# Substitutions in a minibinder against dTDP-4-dehydrorhamnose 3,5-epimerase

The target was a dTDP-4-dehydrorhamnose 3,5-epimerase from Hyphomonadaceae, and the binder was a 64-residue miniprotein. All structures and binding changes described here were computed, not measured at the bench.

Target sequence: MEIEHLDLPGLMLVTPRVFEDGRGSFSEMFNEREFQRRTGVDFRVVQVNRSVSAQINTIRGLHAQMPPDAQAKLLRVEHGRILDCVVDIRRGSPTYLGSVTIELSDEDDTQLFVPKGFLHGFRTMEPNTRVIYKVDAHYSPQTERSVRFDDADLGCDWQLVGGEELHLSDKDRDGMAFTDLDNAFAYQPVRM

Starting design: MLVLKIIFPNAILEVYKTSDDEYHVIHESNKGVRFGIDISKKDLEEFLEIVMEHHEVVEIIRFD

Co-folded model of the target and the binder:
Amino acid sequence: MEIEHLDLPGLMLVTPRVFEDGRGSFSEMFNEREFQRRTGVDFRVVQVNRSVSAQINTIRGLHAQMPPDAQAKLLRVEHGRILDCVVDIRRGSPTYLGSVTIELSDEDDTQLFVPKGFLHGFRTMEPNTRVIYKVDAHYSPQTERSVRFDDADLGCDWQLVGGEELHLSDKDRDGMAFTDLDNAFAYQPVRM
Amino acid sequence: MLVLKIIFPNAILEVYKTSDDEYHVIHESNKGVRFGIDISKKDLEEFLEIVMEHHEVVEIIRFD
């Protein structure tokens, strides 16, 4: 298991080791003990989700669940390709409202670990894109928030050139402005 | 206006001055991972100190 720390504190790329032989390959896609040992993070998966987006330029997000139902996420593209964006919304973070944009695909086993306190979303770049998410809190519609993917105060660069047909749920299409979000996340300033 | 470029072995960080006390930072790896933030001069100095503490700097280029 290889860990790459990204520019937002706690955001990480997680790359499993691949064991190859004449039959193909074997990978431990997630090992909770090894993850805690390597990162110090206690990520206890309670729910695994799959999204299947039929059309290119399907947008999901930006989402977060507010405390007490905050979610950390470990996500991977099982088929296809996404442009993933995360925004640090932890008040007092040295990277508050900083963003990371990253392309993820089925071409490797790279996974993105998104800590609690981030807005998260993605744009699909291929048809029939399949994304798997491990989360450490159950879905909670009462605490889930949807913020506009193209909010003017957030830095997500979706790499849209104009003229694309975008596919969103009504909830995401009607997402709130970030300035209206009842943001309850706070950053713990240390050891980053 | 580009005011600072920091070159790392596998990434480039660029700082653009957008107003008197506003800066835009882009940090992009050779794998296409792109960080972006709009920050004040004070927060910029603190951020750059952290980044350079944790990464090998190949070159620093100033444009003013």
């Amino acid at each position: 298991m290889e860990i790459e720390h990204l520019d937002l504190p706690g955001l990480m790329l997680v790359t499993p080791r691949v064991f190859e032989d004449g039959r193909g390959s074997f990978s431990e896609m997630f090992n909770e003990r090894e993850f805690q040992r390597r990162t110090g993070v206690d990520f206890r998966v309670v729910q695994v989700n799959r999204s299947v987006s039929a059309q290119i330029n399907t947008i999901r997000g930006l989402h977060a669940q507010m405390p007490p139902d905050a979610q950390a996420k470990l996500l991977r593209v099982e088929h296809g390709r996404i442009l993933d964006c995360v925004v640090d919304i932890r008040r007092g973070s040295p990277t508050y409202l900083g963003s990371v944009t990253i392309e993820l695909s089925d071409e490797d086993d790279t996974q993105l670990f998104v800590p609690k306190g981030f807005l998260h979303g993605f744009r699909t770049m291929e048809p029939n894109t399949r994304v798997i998410y491990k989360v450490d809190a159950h879905y909670s519609p009462q605490t889930e928030r949807s913020v506009r993917f193209d909010d003017a105060d957030l830095g997500c660069d979706w790499q849209l050139v104009g003229g694309e047909e975008l596919h969103l749920s009504d909830k995401d299409r009607d997402g709130m402005a970030f300035t209206d979000l009842d943001n309850a996340f706070a950053y713990q300033p240390v050891r980053m | 206006m580009l005011v600072l470029k920091i070159i790392f072995p596998n990434a480039i960080l660029e700082v653009y001055k957008t107003s008197d006390d506003e800066y835009h930072v882009i940090h992009e790896s050779n794998k296409g991972v792109r960080f972006g933030i709009d920050i004040s001069k004070k927060d910029l100095e603190e951020f750059l100190e952290i980044v350079m503490e944790h990464h090998e700097v190949v070159e620093i280029i100033r444009f003013d």

The binder's fourth strand lay alongside a target strand, with Arg34 and Gly36 making backbone hydrogen bonds to target Thr101 and Ser99. From this strand, Val33 touched target Leu6 and Ile102, Phe35 sat among target Asp7, Leu8, Thr95 and Val100, and Ile37 rested on target Thr95 and Gly98.

Around it, the binder's His27 hydrogen-bonded to target Asp7, and its helical Phe47 touched target Thr95. Binder Lys31 and Arg34 formed salt bridges with target Glu4 and Asp157, respectively. Each mutant was compared with the parent sequence, meaning the best design up to that point.

## 1. His27Lys

The His27Lys mutant was scored against the parent sequence, and its predicted binding was better. On the binder's third strand, the hydrogen bond to target Asp7 became a salt bridge. Lysine is more reliably charged than histidine, which probably suited the carboxylate. Lys27 was carried forward.

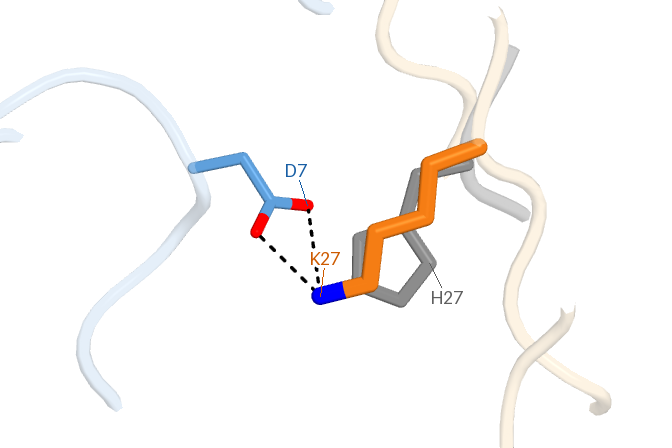
His27Lys beside target Asp7, with the old side chain in gray, the new one in orange and target residues in blue. In every panel, a dashed line is a polar contact in that particular model; the description keeps to bonds found in a majority of the models.

## 2. Phe35Gln

With Phe35Gln, modelled binding deteriorated sharply. Glutamine hydrogen-bonded to the side chain and backbone of target Asp7 and still touched Val100, but lost the ring's contacts with Leu8 and Thr95. The new polar bonds apparently could not replace that packing, even with binder Val51 now reaching target Asp7.

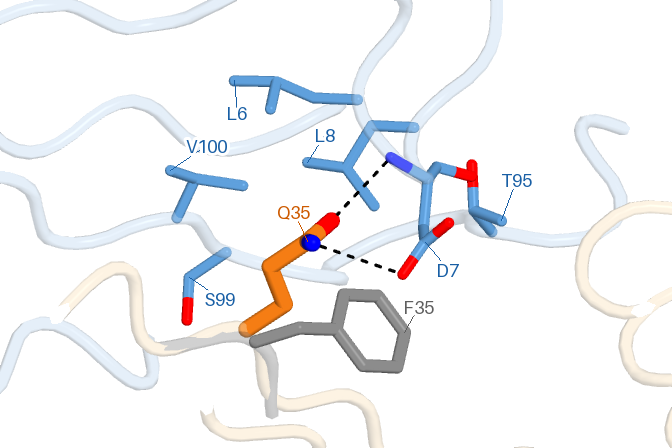
Phe35Gln with target Leu6, Asp7, Leu8, Thr95, Ser99 and Val100.

## 3. Val33His/Phe35Asn

For Val33His/Phe35Asn, predicted affinity was far lower than the parent's. The complex could not be modelled reliably. Both substitutions put polar groups on the strand's hydrophobic face. Losing Phe35 might have sufficed, given mutant 2, but the two effects were not separated.

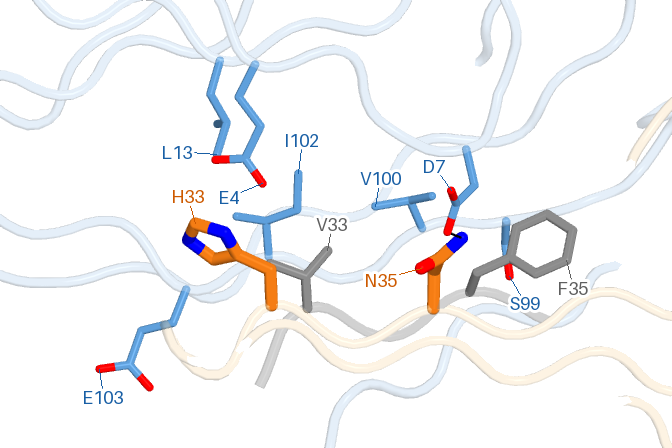
Val33His/Phe35Asn near target Asp7, Val100 and Ile102.

## 4. Ile37Lys

Next to the parent sequence, Ile37Lys was predicted to bind far worse. Lysine still lay on target Thr95 and Gly98 and added a hydrogen bond to the Tyr96 backbone, but binder Gly36 lost a hydrogen bond to target Ser99. Accommodating a long, charged side chain may have strained the strand pairing.

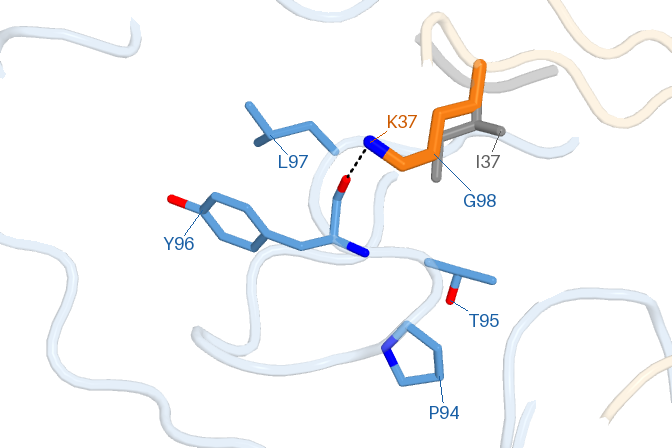
Ile37Lys with target Pro94 through Gly98.

## 5. Gly36Gln/His55Phe

Gly36Gln/His55Phe was judged a better binder in the prediction. Gln36 kept the backbone pairing with target Ser99, hydrogen-bonded to that serine through its new side chain and reached target Gly155. In a binder loop, Phe55 grazed target Asp7, where histidine had made no lasting contact. Either could have helped, and both entered the parent sequence.

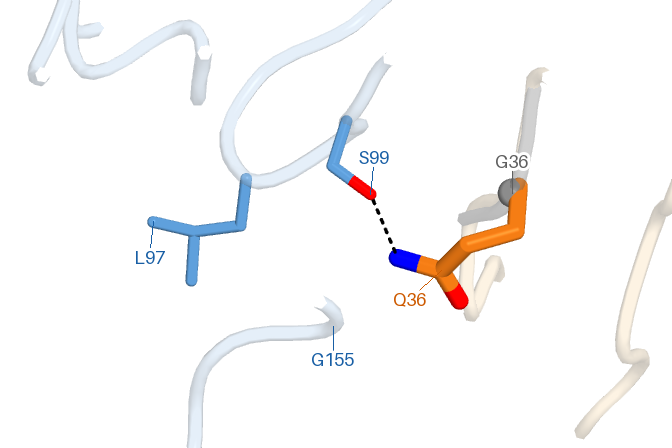
Gly36Gln with target Leu97, Ser99 and Gly155.

## 6. Val33Ile/Ile37Arg

Val33Ile/Ile37Arg weakened computed binding. Ile33 touched target Leu6 and Ile102, as valine had, while Arg37 added hydrogen bonds to the backbone of target Pro94 and Tyr96. Binder Gln36 traded its side-chain bond with target Ser99 for one to the Gly155 backbone, and binder Phe47 left target Thr95. The pattern recalled Lys37, although Ile33 could also have contributed.

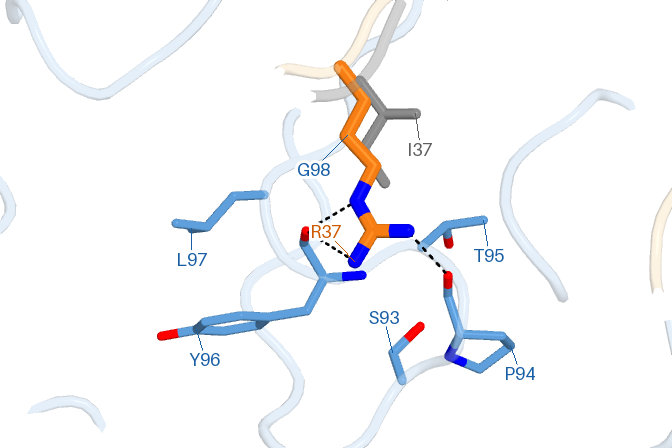
Ile37Arg with target Ser93 through Gly98.

## 7. Ile37Met/Phe47Gln

The expected affinity of Ile37Met/Phe47Gln was similar to the parent's. Met37 held target Thr95 but not Gly98, and Gln47 gave up the helix's contact with Thr95. The contacts did not explain why these losses cost so little. Neither substitution was kept.

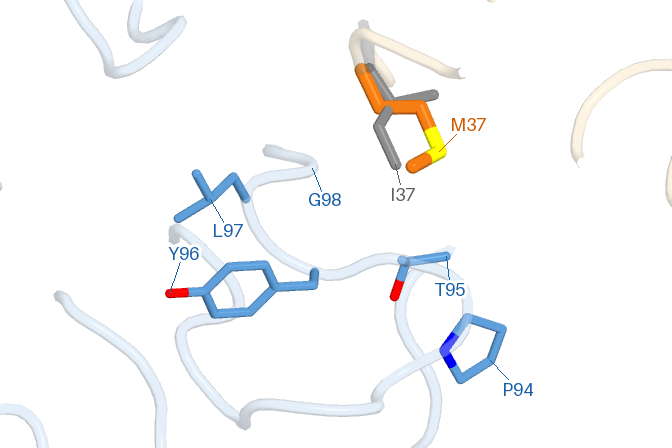
Ile37Met with target Pro94 through Gly98.

## 8. Val33Ile/Ile37Gln

Relative to the parent sequence, Val33Ile/Ile37Gln was modelled as a weaker binder. Ile33 again kept valine's contacts. Gln37 hydrogen-bonded to the backbone of target Pro94 and Tyr96, and binder Phe47 lost target Thr95. Even an uncharged polar group seemed unhelpful here, possibly because it had to shed water, though Ile33 was not ruled out.

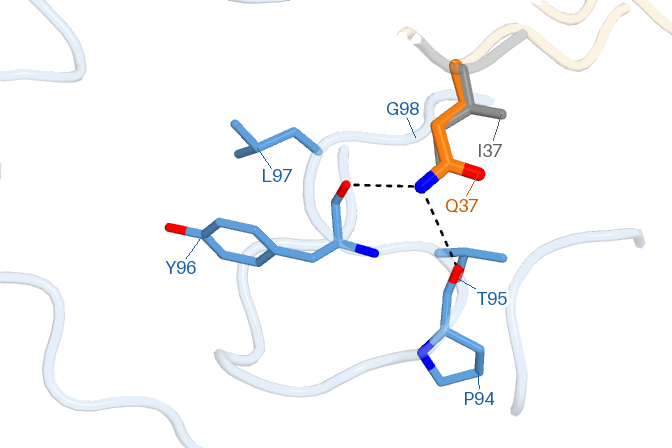
Ile37Gln with target Pro94 through Gly98.

## 9. Lys27His/Phe35Lys

Lys27His/Phe35Lys was assessed as far worse in predicted binding. No dependable binding mode emerged. The pair undid the first mutant's substitution and placed a charge where the ring had met target Leu8 and Val100, so both changes were plausible liabilities.

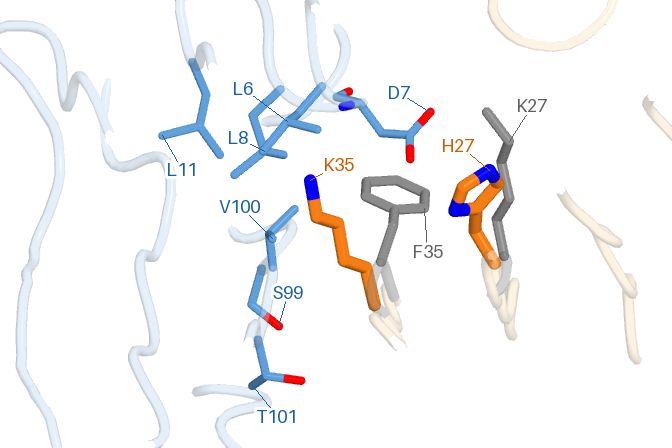
Lys27His/Phe35Lys laid onto the parent's pose, near target Asp7, Leu8 and Val100.

## 10. Lys27Arg

With Lys27Arg, computed binding held steady. Arginine preserved the salt bridge to target Asp7, though it packed less against that residue. Positive charge seemed to matter more than side-chain shape, and the parent retained lysine.

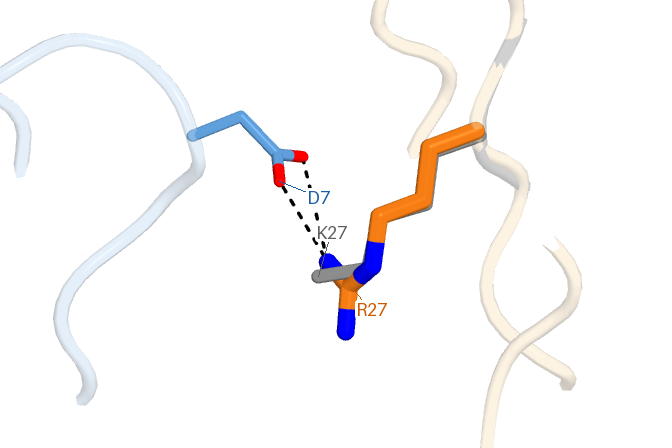
Lys27Arg beside target Asp7.

## 11. Val33Thr/Phe35His

Predicted affinity for Val33Thr/Phe35His was much lower. The binder could not be placed with confidence. Threonine and histidine roughly resemble the residues they replaced but are more polar, suggesting that shape alone was not enough against target Leu8, Val100 and Ile102. Their separate costs remained unknown.

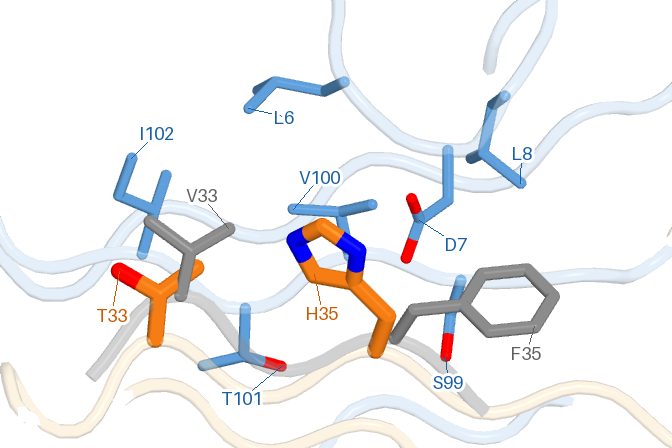
Val33Thr/Phe35His near target Leu6, Leu8, Val100 and Ile102.

## 12. Ile39Leu

Ile39Leu was predicted to bind about as well as the parent sequence. Farther along the fourth strand, isoleucine had only brushed target Pro94, and leucine made no persistent contact. Binder Phe47 also slipped off target Thr95. Position 39 appeared peripheral and stayed isoleucine.

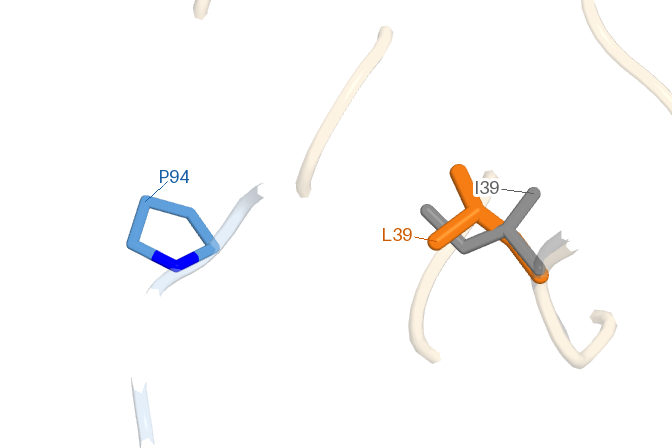
Ile39Leu beside target Pro94.

## 13. Ile37Val/Ile39Leu

Ile37Val/Ile39Leu was rated roughly equivalent to the parent in modelled binding. Valine covered target Thr95 and Gly98 as isoleucine had, and Leu39 skimmed Pro94. A smaller branched, nonpolar residue seemed sufficient at 37. The parent was unchanged.

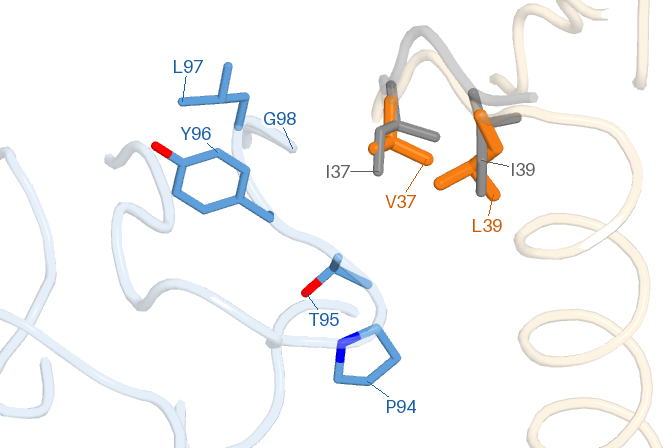
Ile37Val/Ile39Leu with target Pro94 through Gly98.

## 14. Ile37Pro/Ile50Arg

Ile37Pro/Ile50Arg caused a large drop in predicted binding. The modelled pose was too uncertain to give contacts. Proline lacks a backbone NH and could have distorted the pairing strand, while arginine put a charge on the helix near target Pro94. Either might have been responsible.

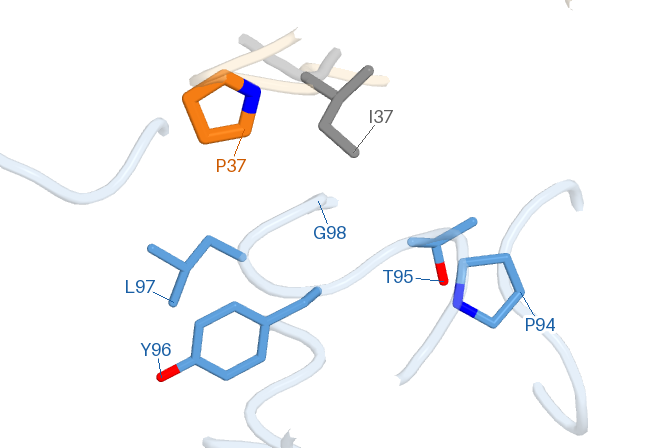
Ile37Pro with target Pro94 through Gly98.

## 15. Ile37Val/Ile50Trp

For Ile37Val/Ile50Trp, expected affinity was higher. Val37 kept target Thr95 and Gly98. Whereas Ile50 had hardly reached target Pro94, Trp50 packed against target Pro9, a nonpolar ring well suited to an aromatic partner.

More of the helix engaged as well: binder Asp43 and Glu46 met target Pro94, and binder Phe47 gained target Asp7. Binder Gln36 let go of target Gly155. This mutant became the parent sequence.

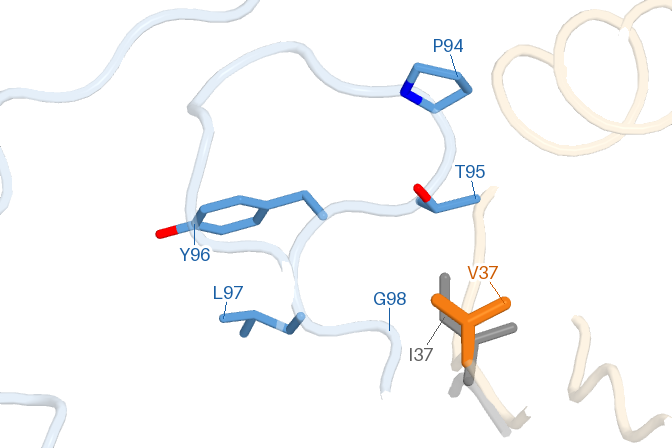
Ile37Val with target Pro94 through Gly98.

## 16. Trp50Ile

Compared with the new parent, Trp50Ile was predicted to bind worse. Isoleucine made only glancing contact with target Pro9 and Pro94, and binder His54 lost target His5. Because Val37 remained, this reversal pointed to tryptophan as the main source of the preceding gain. Trp50 stayed.

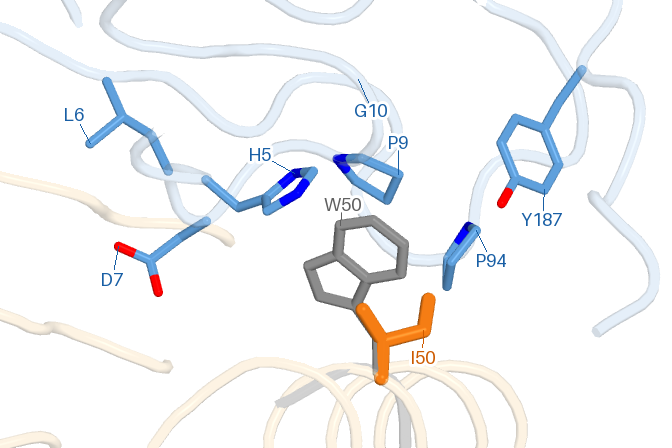
Trp50Ile with target His5, Asp7, Pro9 and Pro94.

## 17. Phe47Leu

Phe47Leu was also judged worse in computed binding. Phenylalanine had spanned target Asp7 and Thr95, while leucine only grazed Pro94 and Thr95. Binder Val37 lost target Thr95, binder Asp43 lost target Pro94, and binder Gln36 exchanged its side-chain bond to target Ser99 for contact with Gly155.

Since mutant 7 had tolerated Gln47 alongside Met37, the ring's value probably depended on its neighbors, perhaps Trp50 and the smaller Val37. Phe47 was retained.

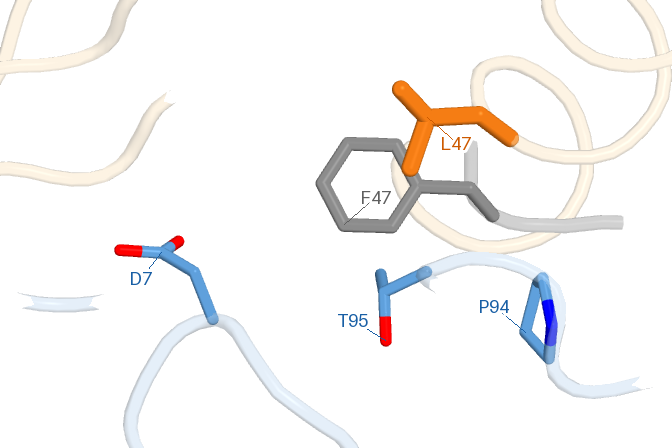
Phe47Leu with target Asp7, Pro94 and Thr95.

## The final design

The best design overall was mutant 15, carrying His27Lys/Gly36Gln/Ile37Val/Ile50Trp/His55Phe. It was predicted to bind far better than the starting design, with a confidently modelled interface in which binder Phe55 now lay against target His5, Leu6 and Asp7.

Final sequence: MLVLKIIFPNAILEVYKTSDDEYHVIKESNKGVRFQVDISKKDLEEFLEWVMEHFEVVEIIRFD

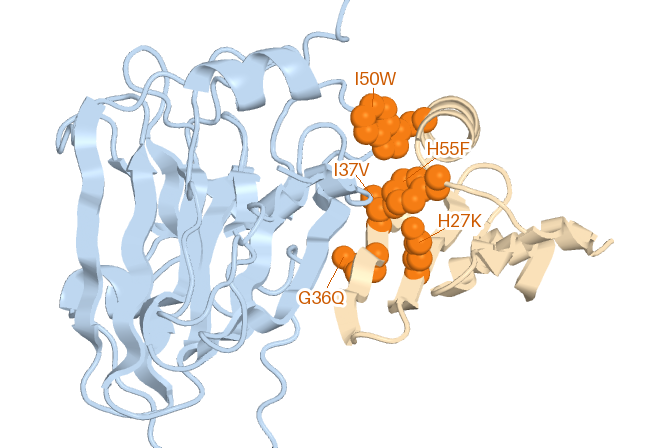
The final complex, with the target in pale blue, the binder in pale orange and side chains that differ from the start as orange spheres.

## What the predictions favored

The predictions favored a binder strand paired with target Ser99 and Thr101 through positions 36 and 34, with nonpolar side chains alternating along it. Phe35 appeared central, covering target Asp7, Leu8, Thr95 and Val100. Position 37 did well with isoleucine or valine over target Thr95 and Gly98. Val33 remained against target Ile102, though it was never varied alone.

Beside the strand, the predictions favored lysine or arginine at 27 for target Asp7, tryptophan at 50 for target Pro9 and, in that setting, phenylalanine at 47. Gln36 and Phe55 were supported as a pair. Binder Arg34 kept its salt bridge to target Asp157 but was not tested.

The changes to avoid were polar or charged residues at 35 and 37, probably proline in the pairing strand, and smaller aliphatic replacements for the final helix's two rings at 47 and 50. Extra hydrogen bonds from positions 35 or 37 never came with better predicted binding.